The binder covered a patch of a Bacteroidota YHS domain protein where two helical segments and the neighbouring loops present several tyrosines, with a pair of glutamates at one edge.

Target sequence: MRKLIFKLMLLYASFLQAQTNQKNGVAIEGHDPVAYFTMNKAVRGSKQLQAKFEDATYYFATIDNKRLFEENPRKYIPQYGGYCAYGMSNGYKAPIEPEAFTIVDGKLYLNYNLEVRKEWQKERDERIKRADANWNKMHKK

Starting minibinder, 71 residues: MTDEERKARILAMIERMKAEGFKDPEFKQLQYVVREGGDVSPAIIQSLEELVEKHEAEKGGDFEFDEEIDQ

This is the structural model for those sequences.
Amino acid sequence: MRKLIFKLMLLYASFLQAQTNQKNGVAIEGHDPVAYFTMNKAVRGSKQLQAKFEDATYYFATIDNKRLFEENPRKYIPQYGGYCAYGMSNGYKAPIEPEAFTIVDGKLYLNYNLEVRKEWQKERDERIKRADANWNKMHKK
Amino acid sequence: MTDEERKARILAMIERMKAEGFKDPEFKQLQYVVREGGDVSPAIIQSLEELVEKHEAEKGGDFEFDEEIDQ
């Protein structure tokens, strides 16, 4: 088992994943990024209320939330393109559950699920520091 | 070895760890990432190696309790 893992580590795979975590072009599985901040919960948005930012489309629960997003999208988009903050702390992109979220210092962090969120919380400051570095390295100009 | 063959071997290893009773929140996440993702990155391989080491430590149980301390 370990010998196979070591051999596979010599065969690096170069693969470019999307900057924003998305399904069929829609971020956060169609959940409203503004609602996390205004309501402190995951709220499903409407296909009728959407805005594009960078390489993805965001859905909103209300017209007011759409307008807030359009005024300052970077205030509301999740960190690390909306990929799992735990996975990013370990250098890989992973999907998320919209309910597995935390707001820290005005920033939205998402996790794969509630169990991974619990693990992430145990070392949160260090994991944020590592994920910030890993994300910048992946997308450094 | 092709990328598909490498991925299949990693998935087989993951299935063996599951069958041996290994549980870990990152392990569950990585099962999905490997199955649904493209090529397996060095970062994923490093995390899997650490989980293998965790599984071996739990399975082996090499820490013997010093019975003299309980006297």
């Amino acid at each position: 088992m370990r010998k196979l893992i070591f051999k596979l580590m010599l065969l690096y795979a170069s693969f470019l994943q999307a900057q924003t975590n998305q399904k069929n072009g829609v971020a956060i599985e169609g959940h409203d990024p503004v609602a996390y901040f205004t309501m402190n919960k995951a709220v499903r948005g409407s296909k009728q209320l959407q805005a594009k930012f960078e390489d993805a489309t965001y859905y909103f629960a209300t017209i007011d939330n759409k307008r807030l997003f359009e005024e300052n999208p970077r205030k509301y988009i999740p960190q690390y393109g909306g990929y799992c903050a735990y996975g990013m702390s370990n250098g890989y992109k992973a999907p998320i559950e919209p309910e597995a979220f935390t707001i820290v210092d005005g920033k939205l962090y998402l996790n794969y699920n509630l169990e991974v969120r619990k693990e992430w919380q145990k070392e949160r400051d260090e994991r944020i520091k590592r994920a910030d570095a890993n994300w910048n390295k992946m997308h450094k100009k | 070895m092709t990328d598909e063959e490498r991925k299949a071997r990693i998935l087989a290893m993951i299935e063996r760890m599951k069958a041996e009773g290994f549980k870990d929140p990152e392990f569950k996440q990585l099962q999905y990432v490997v199955r649904e993702g493209g090529d397996v990155s060095p970062a994923i391989i490093q995390s899997l190696e650490e989980l293998v080491e965790k599984h071996e430590a739990e399975k082996g149980g090499d820490f013997e309790f010093d019975e003299e301390i309980d006297q």

No experiment stands behind these structures or binding outcomes; all are computed predictions.

Target Y92 lay at the centre of the interface, surrounded by binder E26, Q29 and L30 from helix 2 and I44 from helix 3. Elsewhere on helix 2, P25 rested against target E115, V116 and E119, Y32 against target P95 and Y112, and V33 against target A94. From helix 3, A43 met target G91. Each variant was compared with its parent, the best design up to that point. Mutations always refer to the binder, and residue numbers above 71 to the target.

## Variant 1

The first mutation evaluated was E26→D, and this binder was predicted to bind far more weakly than the parent. E26 had lain against target Y86 and Y92 and hydrogen-bonded to N90 and Y92; with aspartate, the binder could not be placed reliably. Aspartate keeps the charge but is one methylene shorter, which suggests that reach mattered here.

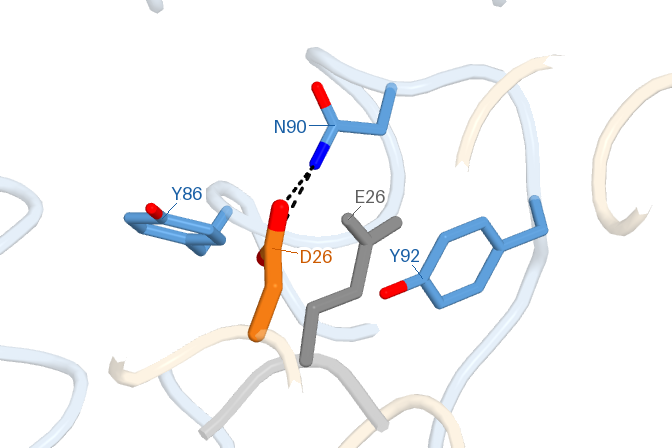
E26→D, with the old side chain in gray, the new one in orange, and target Y86, N90 and Y92 in blue. Each close-up shows one of several predicted models, with close polar atoms joined by dashes; the text counts only contacts that most of the models share.

## Variant 2

Between the parent and the variant carrying R6→A and E26→N, the better predicted binder was the parent, by far. No convincing complex emerged. R6, in helix 1, had no stable contact with the target, so suspicion fell on position 26, where asparagine is both shorter and uncharged, although the two mutations were not separated.

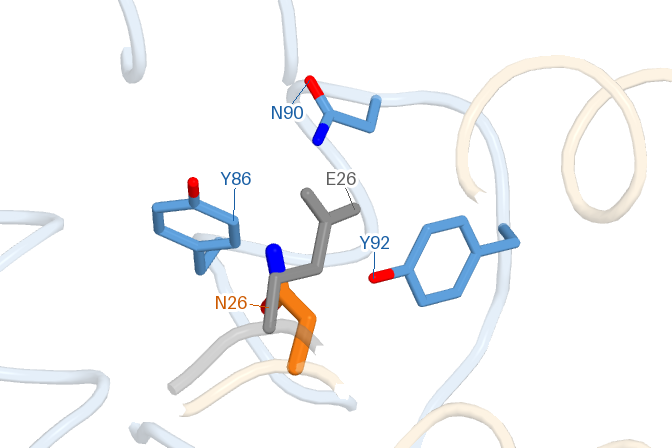
E26→N near target Y86, N90 and Y92, with the variant superimposed on the parent's pose.

## Variant 3

With R6→K and Q29→A, the binder was expected to bind much less strongly, and its placement became uncertain. Q29 had nestled among target Y92, A94 and Y112, with a hydrogen bond to Y92. Alanine would leave most of that space empty, a likelier cause than the conservative change made alongside it in helix 1.

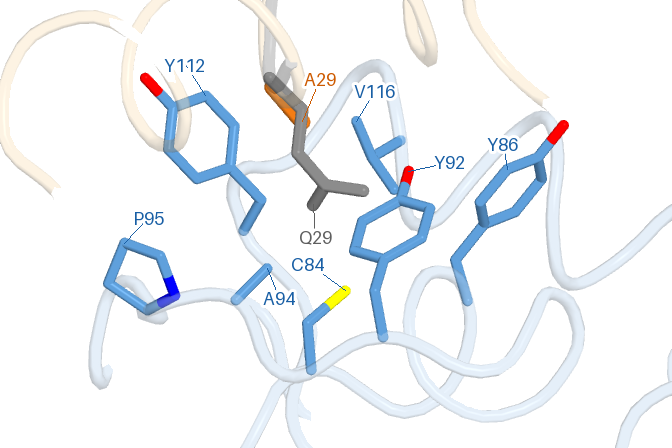
Q29→A, overlaid on the parent's pose, among target C84, Y86, Y92, A94, P95, Y112 and V116.

## Variant 4

In the modelled complex, R6→I together with Y32→L was a strongly affinity-reducing change that left no well-defined binding mode. The ring of binder Y32 had covered target P95 and Y112. Proline and tyrosine both pair well with a flat aromatic face, which leucine lacks. That may explain the loss, though R6→I could have contributed.

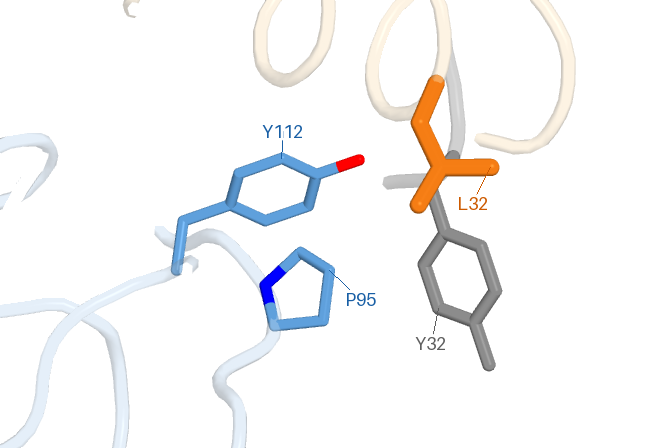
Y32→L beside target P95 and Y112.

## Variant 5

The interface after I44→W was predicted to be far less stable. From helix 3, I44 had leaned on target Y92, whereas the tryptophan variant found no dependable position on the target. Both residues are hydrophobic, so the indole was probably too bulky for a spot where several binder side chains already converged.

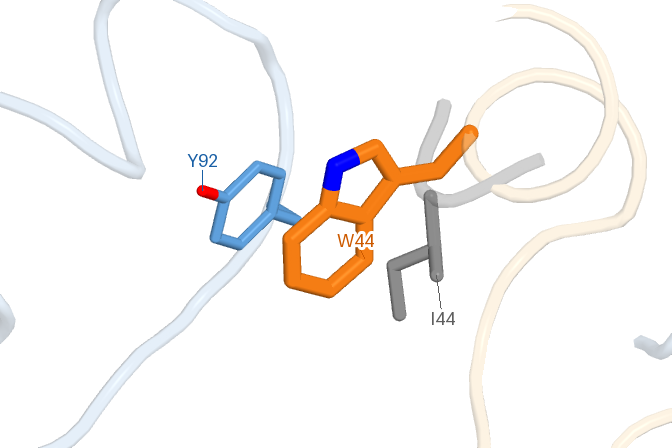
I44→W next to target Y92, with the variant placed on the parent's pose.

## Variant 6

A43→K was evaluated next, and its computed binding was far weaker than the parent's. Lysine still touched target G91, as alanine had, but binder E26 lost its packing against Y92. Contact with a glycine means a close approach to the target's backbone, which plausibly suits a methyl group better than a long, charged chain.

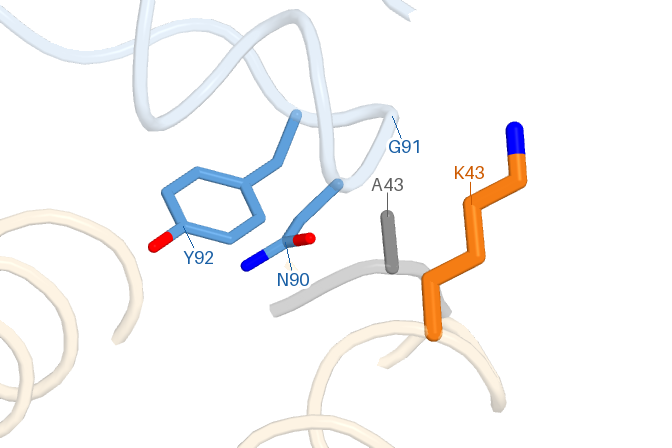
A43→K with target N90, G91 and Y92.

## Variant 7

Of the parent and the variant with M13→R and Q29→F, the predictions heavily favored the parent. The variant had no trustworthy docked arrangement. A rigid phenyl ring may not have fitted where glutamine had lain among target Y92, A94 and Y112. Binder M13 had made no lasting target contact, but a charge there might also have disturbed helix 1.

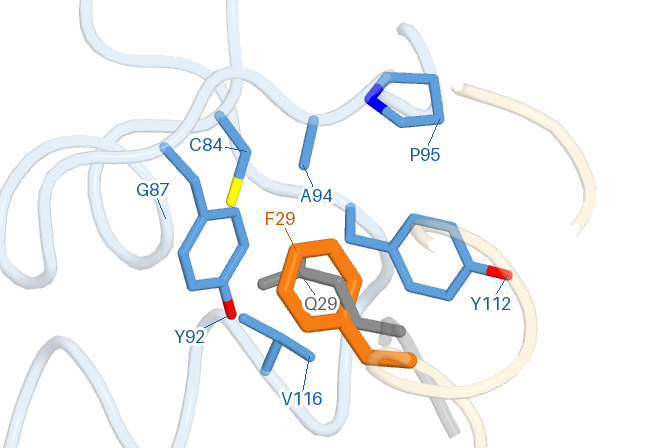
Q29→F, superimposed on the parent's pose, with target C84, G87, Y92, A94, P95, Y112 and V116.

## Variant 8

Given R6→V and M17→Q, both in helix 1, the binder was predicted to bind less strongly. Neither position engaged the target consistently before or after, yet the binder shifted: its V33 gained contact with target Y92, while E26 stopped packing against that ring. An effect through the binder's own fold is possible, but the contacts did not identify a cause.

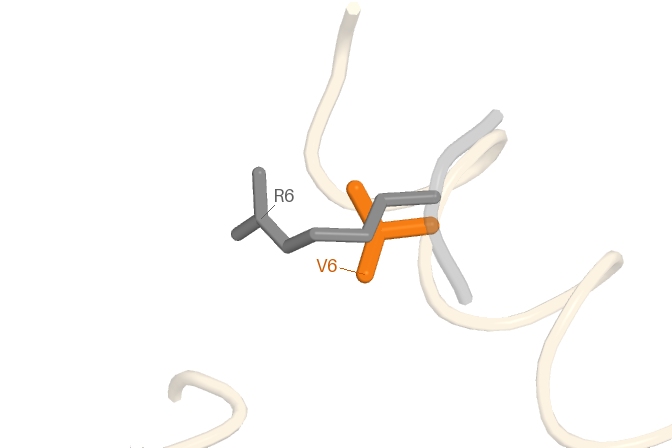
R6→V, with the parent laid onto the new pose and no target residue near enough to draw.

## Variant 9

For the bound complex, E26→Y with D39→M was computed to reduce affinity sharply, and no reliable pose remained. D39 was a loop residue without a regular target partner. The more likely culprit was tyrosine 26, which would replace the carboxylate beside target Y86, N90 and Y92 with a large neutral ring, though it was not tested alone.

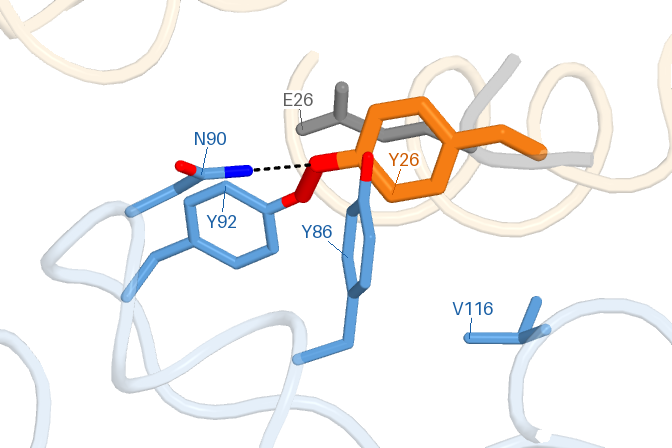
E26→Y with target Y86, N90, Y92 and V116.

## Variant 10

After E49→K, the modelled interface was more stable, and this variant became the parent. Position 49, in helix 3, made no persistent target contact as either residue. The pose shifted, bringing binder V33 against target Y92. Meanwhile E26 lost its packing on Y92 and its hydrogen bonds to N90 and Y92, and came near the like charge of target E119. These mostly unfavorable changes did not explain the gain, and they cautioned against valuing E26 for its hydrogen bonds alone.

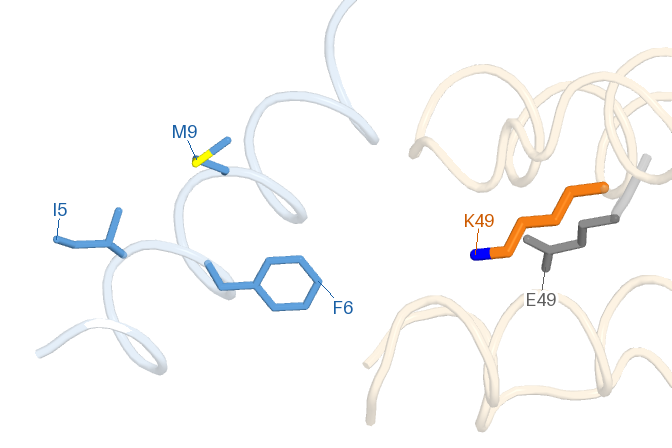
E49→K with target I5, F6 and M9.

## Variant 11

V33→Y, evaluated on the new parent, gave much weaker predicted binding. The valine in helix 2 had fitted against target Y92 and A94, and with tyrosine the binder no longer settled into a credible complex. Presumably the helix ran too close to this target loop to accommodate an aromatic ring.

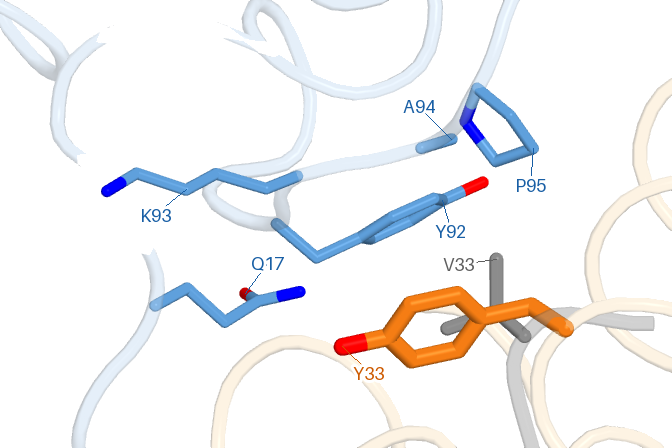
V33→Y, overlaid on the parent's pose, with target Q17, Y92, K93, A94 and P95.

## Variant 12

Between the parent and the D3→M variant, neither was clearly the better predicted binder. Near the start of helix 1, aspartate and methionine alike lacked a stable target contact, consistent with a position that tolerated losing its charge. The mutation was not carried forward.

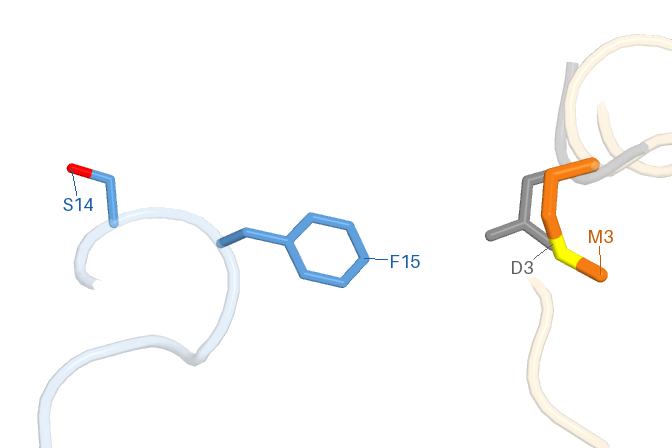
D3→M with target S14 and F15.

## Variant 13

With I44→G and S47→E in helix 3, the binder was expected to bind far less strongly, and it could not be positioned with confidence. Glycine removed the side chain that had supported target Y92, and it also tends to destabilize helices. S47 had only grazed target N90 and Y92, where a larger, charged residue might intrude. Either mutation, or both, could have been responsible.

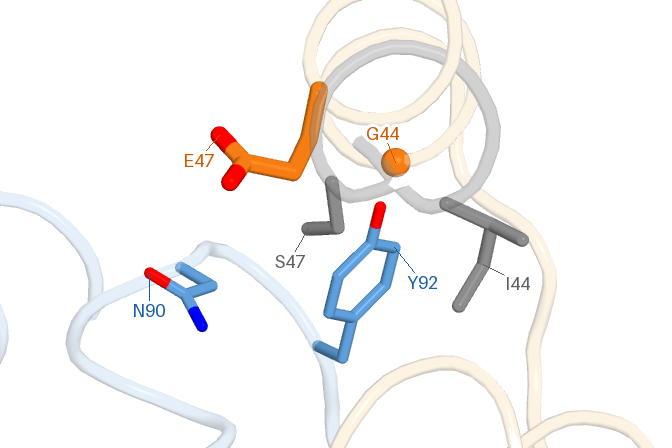
S47→E and I44→G beside target N90 and Y92.

## Variant 14

In the complex, K28→R was predicted to be an affinity-reducing change. The helix 2 lysine had just brushed target Y112 and E115, whereas arginine formed a salt bridge with E115. The contacts therefore did not account for the loss, although an exposed ion pair can fail to repay the cost of desolvating and ordering its partners.

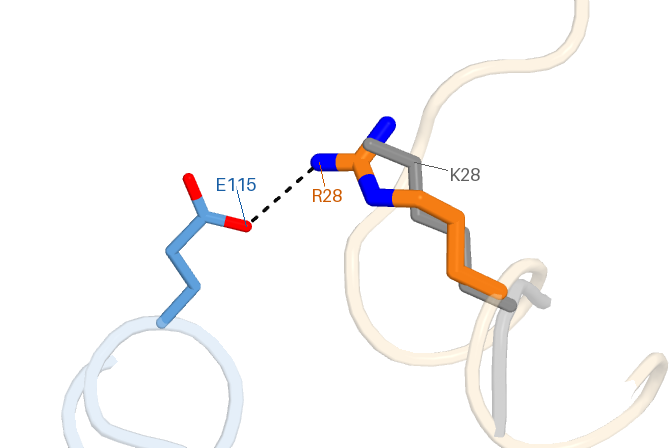
K28→R next to target E115.

## Variant 15

The interface after Q29→L was modelled as about as stable as before, and the parent was retained. Leucine kept the packing against target Y92, A94 and Y112 but gave up the hydrogen bond to Y92. Elsewhere, binder E26 regained its hydrogen bonds to N90 and Y92 and moved clear of E119, while V33 lost contact with Y92. Those changes may have offset one another, but alongside the alanine and phenylalanine variants, the result suggested that size mattered more than polarity at position 29.

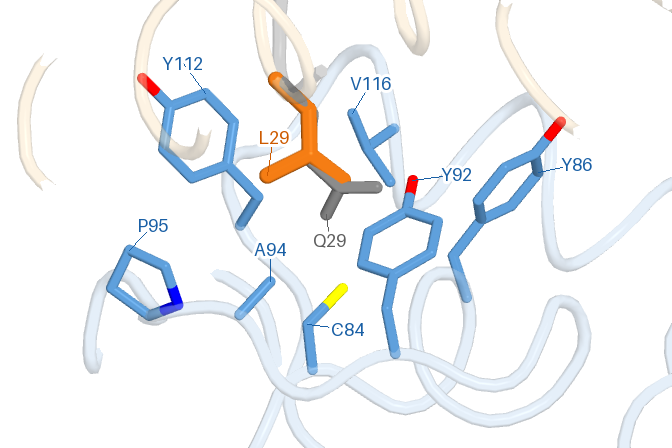
Q29→L among target C84, Y86, Y92, A94, P95, Y112 and V116.

## Variant 16

When P25→H was evaluated, predicted binding fell far below the parent's. Histidine stayed against target E115 and E119 and added a hydrogen bond to E119, but it lost proline's contact with V116. The compact, nonpolar ring, well suited to the beginning of a helix, was apparently worth more than the new polar interaction.

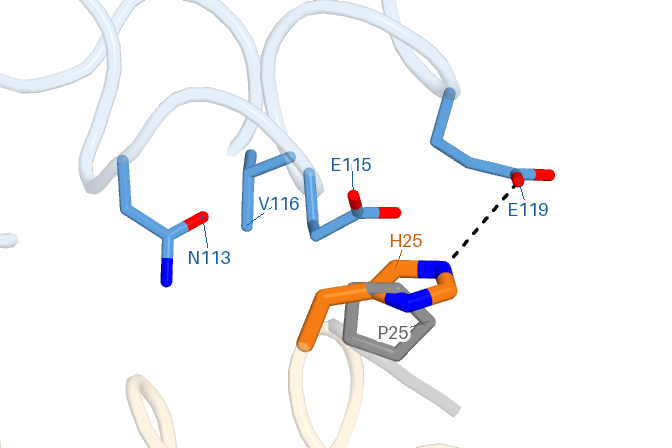
P25→H with target N113, E115, V116 and E119.

## Variant 17

Of the parent and the D62→S variant, the better predicted binder was the variant, which became the parent with E49→K retained. Neither residue at this loop position held a contact with the target. Binder E26, however, recovered its hydrogen bonds to target N90 and Y92 and was no longer close to E119. That may have helped, but how the loop mutation brought it about was unclear.

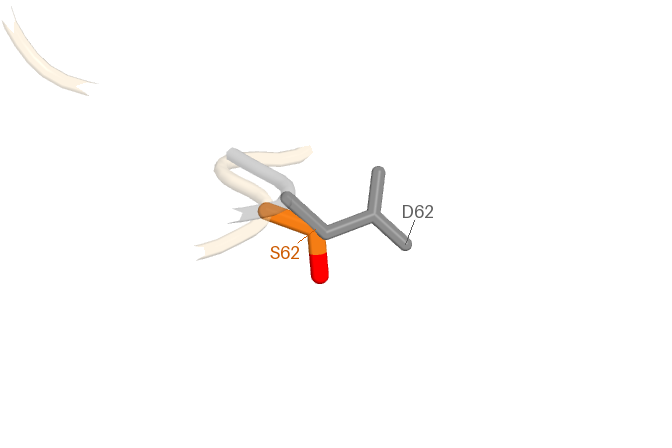
D62→S, with no target residue close enough to be shown.

## Variant 18

On receiving F27→L and G37→Q in helix 2, the binder was predicted to bind more strongly, and both mutations were kept. G37 had only skimmed target S14, while glutamine reached the backbone of target K93 and formed a hydrogen bond, extending the grip on the loop that carries Y92. This is an appealing explanation, but F27→L, with no regular target contact before or after, may have contributed indirectly.

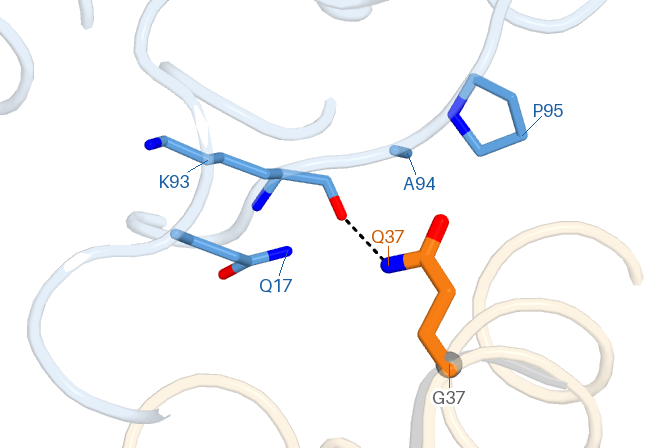
G37→Q with target Q17, K93, A94 and P95.

## Variant 19

After P25→Y, the computed interface was far less stable, so the parent stood. Tyrosine lay against target E115 and E119 but, like histidine, lost V116, and a new hydrogen bond from binder E26 to target Y86 did not compensate. Both replacements thus pointed to proline's fit against V116, its backbone constraint, or both.

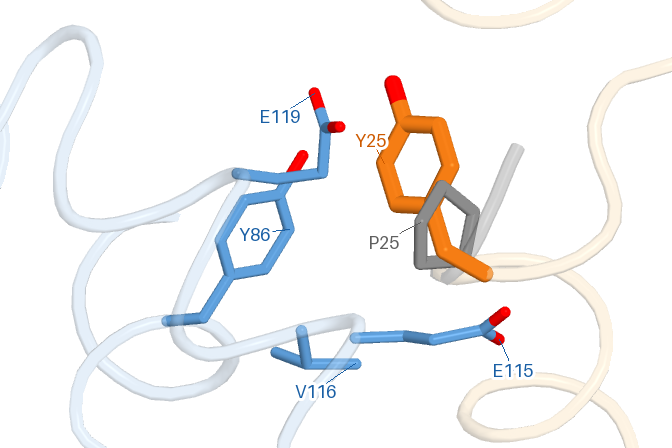
P25→Y with target Y86, E115, V116 and E119.

## The final design

The best design was variant 18, which carried F27→L, G37→Q, E49→K and D62→S. It ranked far above the start in predicted binding, and its interface was modelled with confidence.

Final sequence: MTDEERKARILAMIERMKAEGFKDPELKQLQYVVREQGDVSPAIIQSLKELVEKHEAEKGGSFEFDEEIDQ

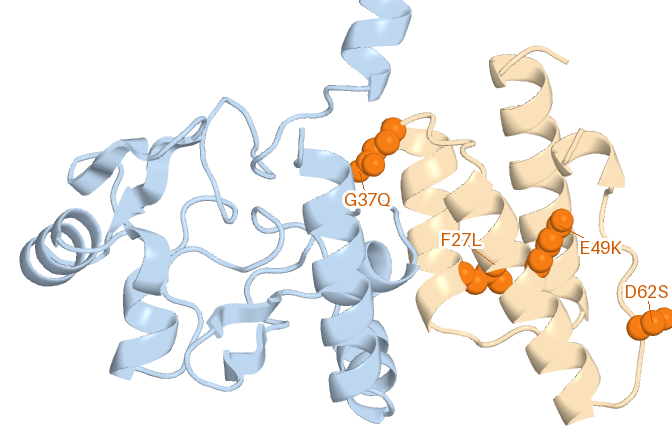
The whole final complex, with the target in pale blue, the binder in pale orange and the side chains that differ from the start as orange spheres.

## What this target wants

The predictions favored a binder that closely surrounds target Y92, with helix 2 carrying most of the interface. Along that helix they preferred proline at 25 against target V116, glutamate at 26 beside Y86, N90 and Y92, a medium-sized glutamine or leucine at 29, and a compact valine at 33. Tyrosine at 32 probably suited target P95 and Y112, and glutamine at 37 offered a bond to the K93 backbone, though neither position was varied alone. Binder L30 also touched Y92 but was never tested. On helix 3, they favored a small residue at 43 over target G91 and an aliphatic one at 44 against Y92.

They disfavored shortening E26, adding bulk at 25, 33, 43 or 44, and arginine at 28; paired mutations also argued against emptying 29 or 44 or putting rings at 26 or 29. An extra hydrogen bond or salt bridge did not guarantee stronger predicted binding. The gains came from keeping the central side chains and changing positions around or away from them, including two acidic residues with no steady hold on the target.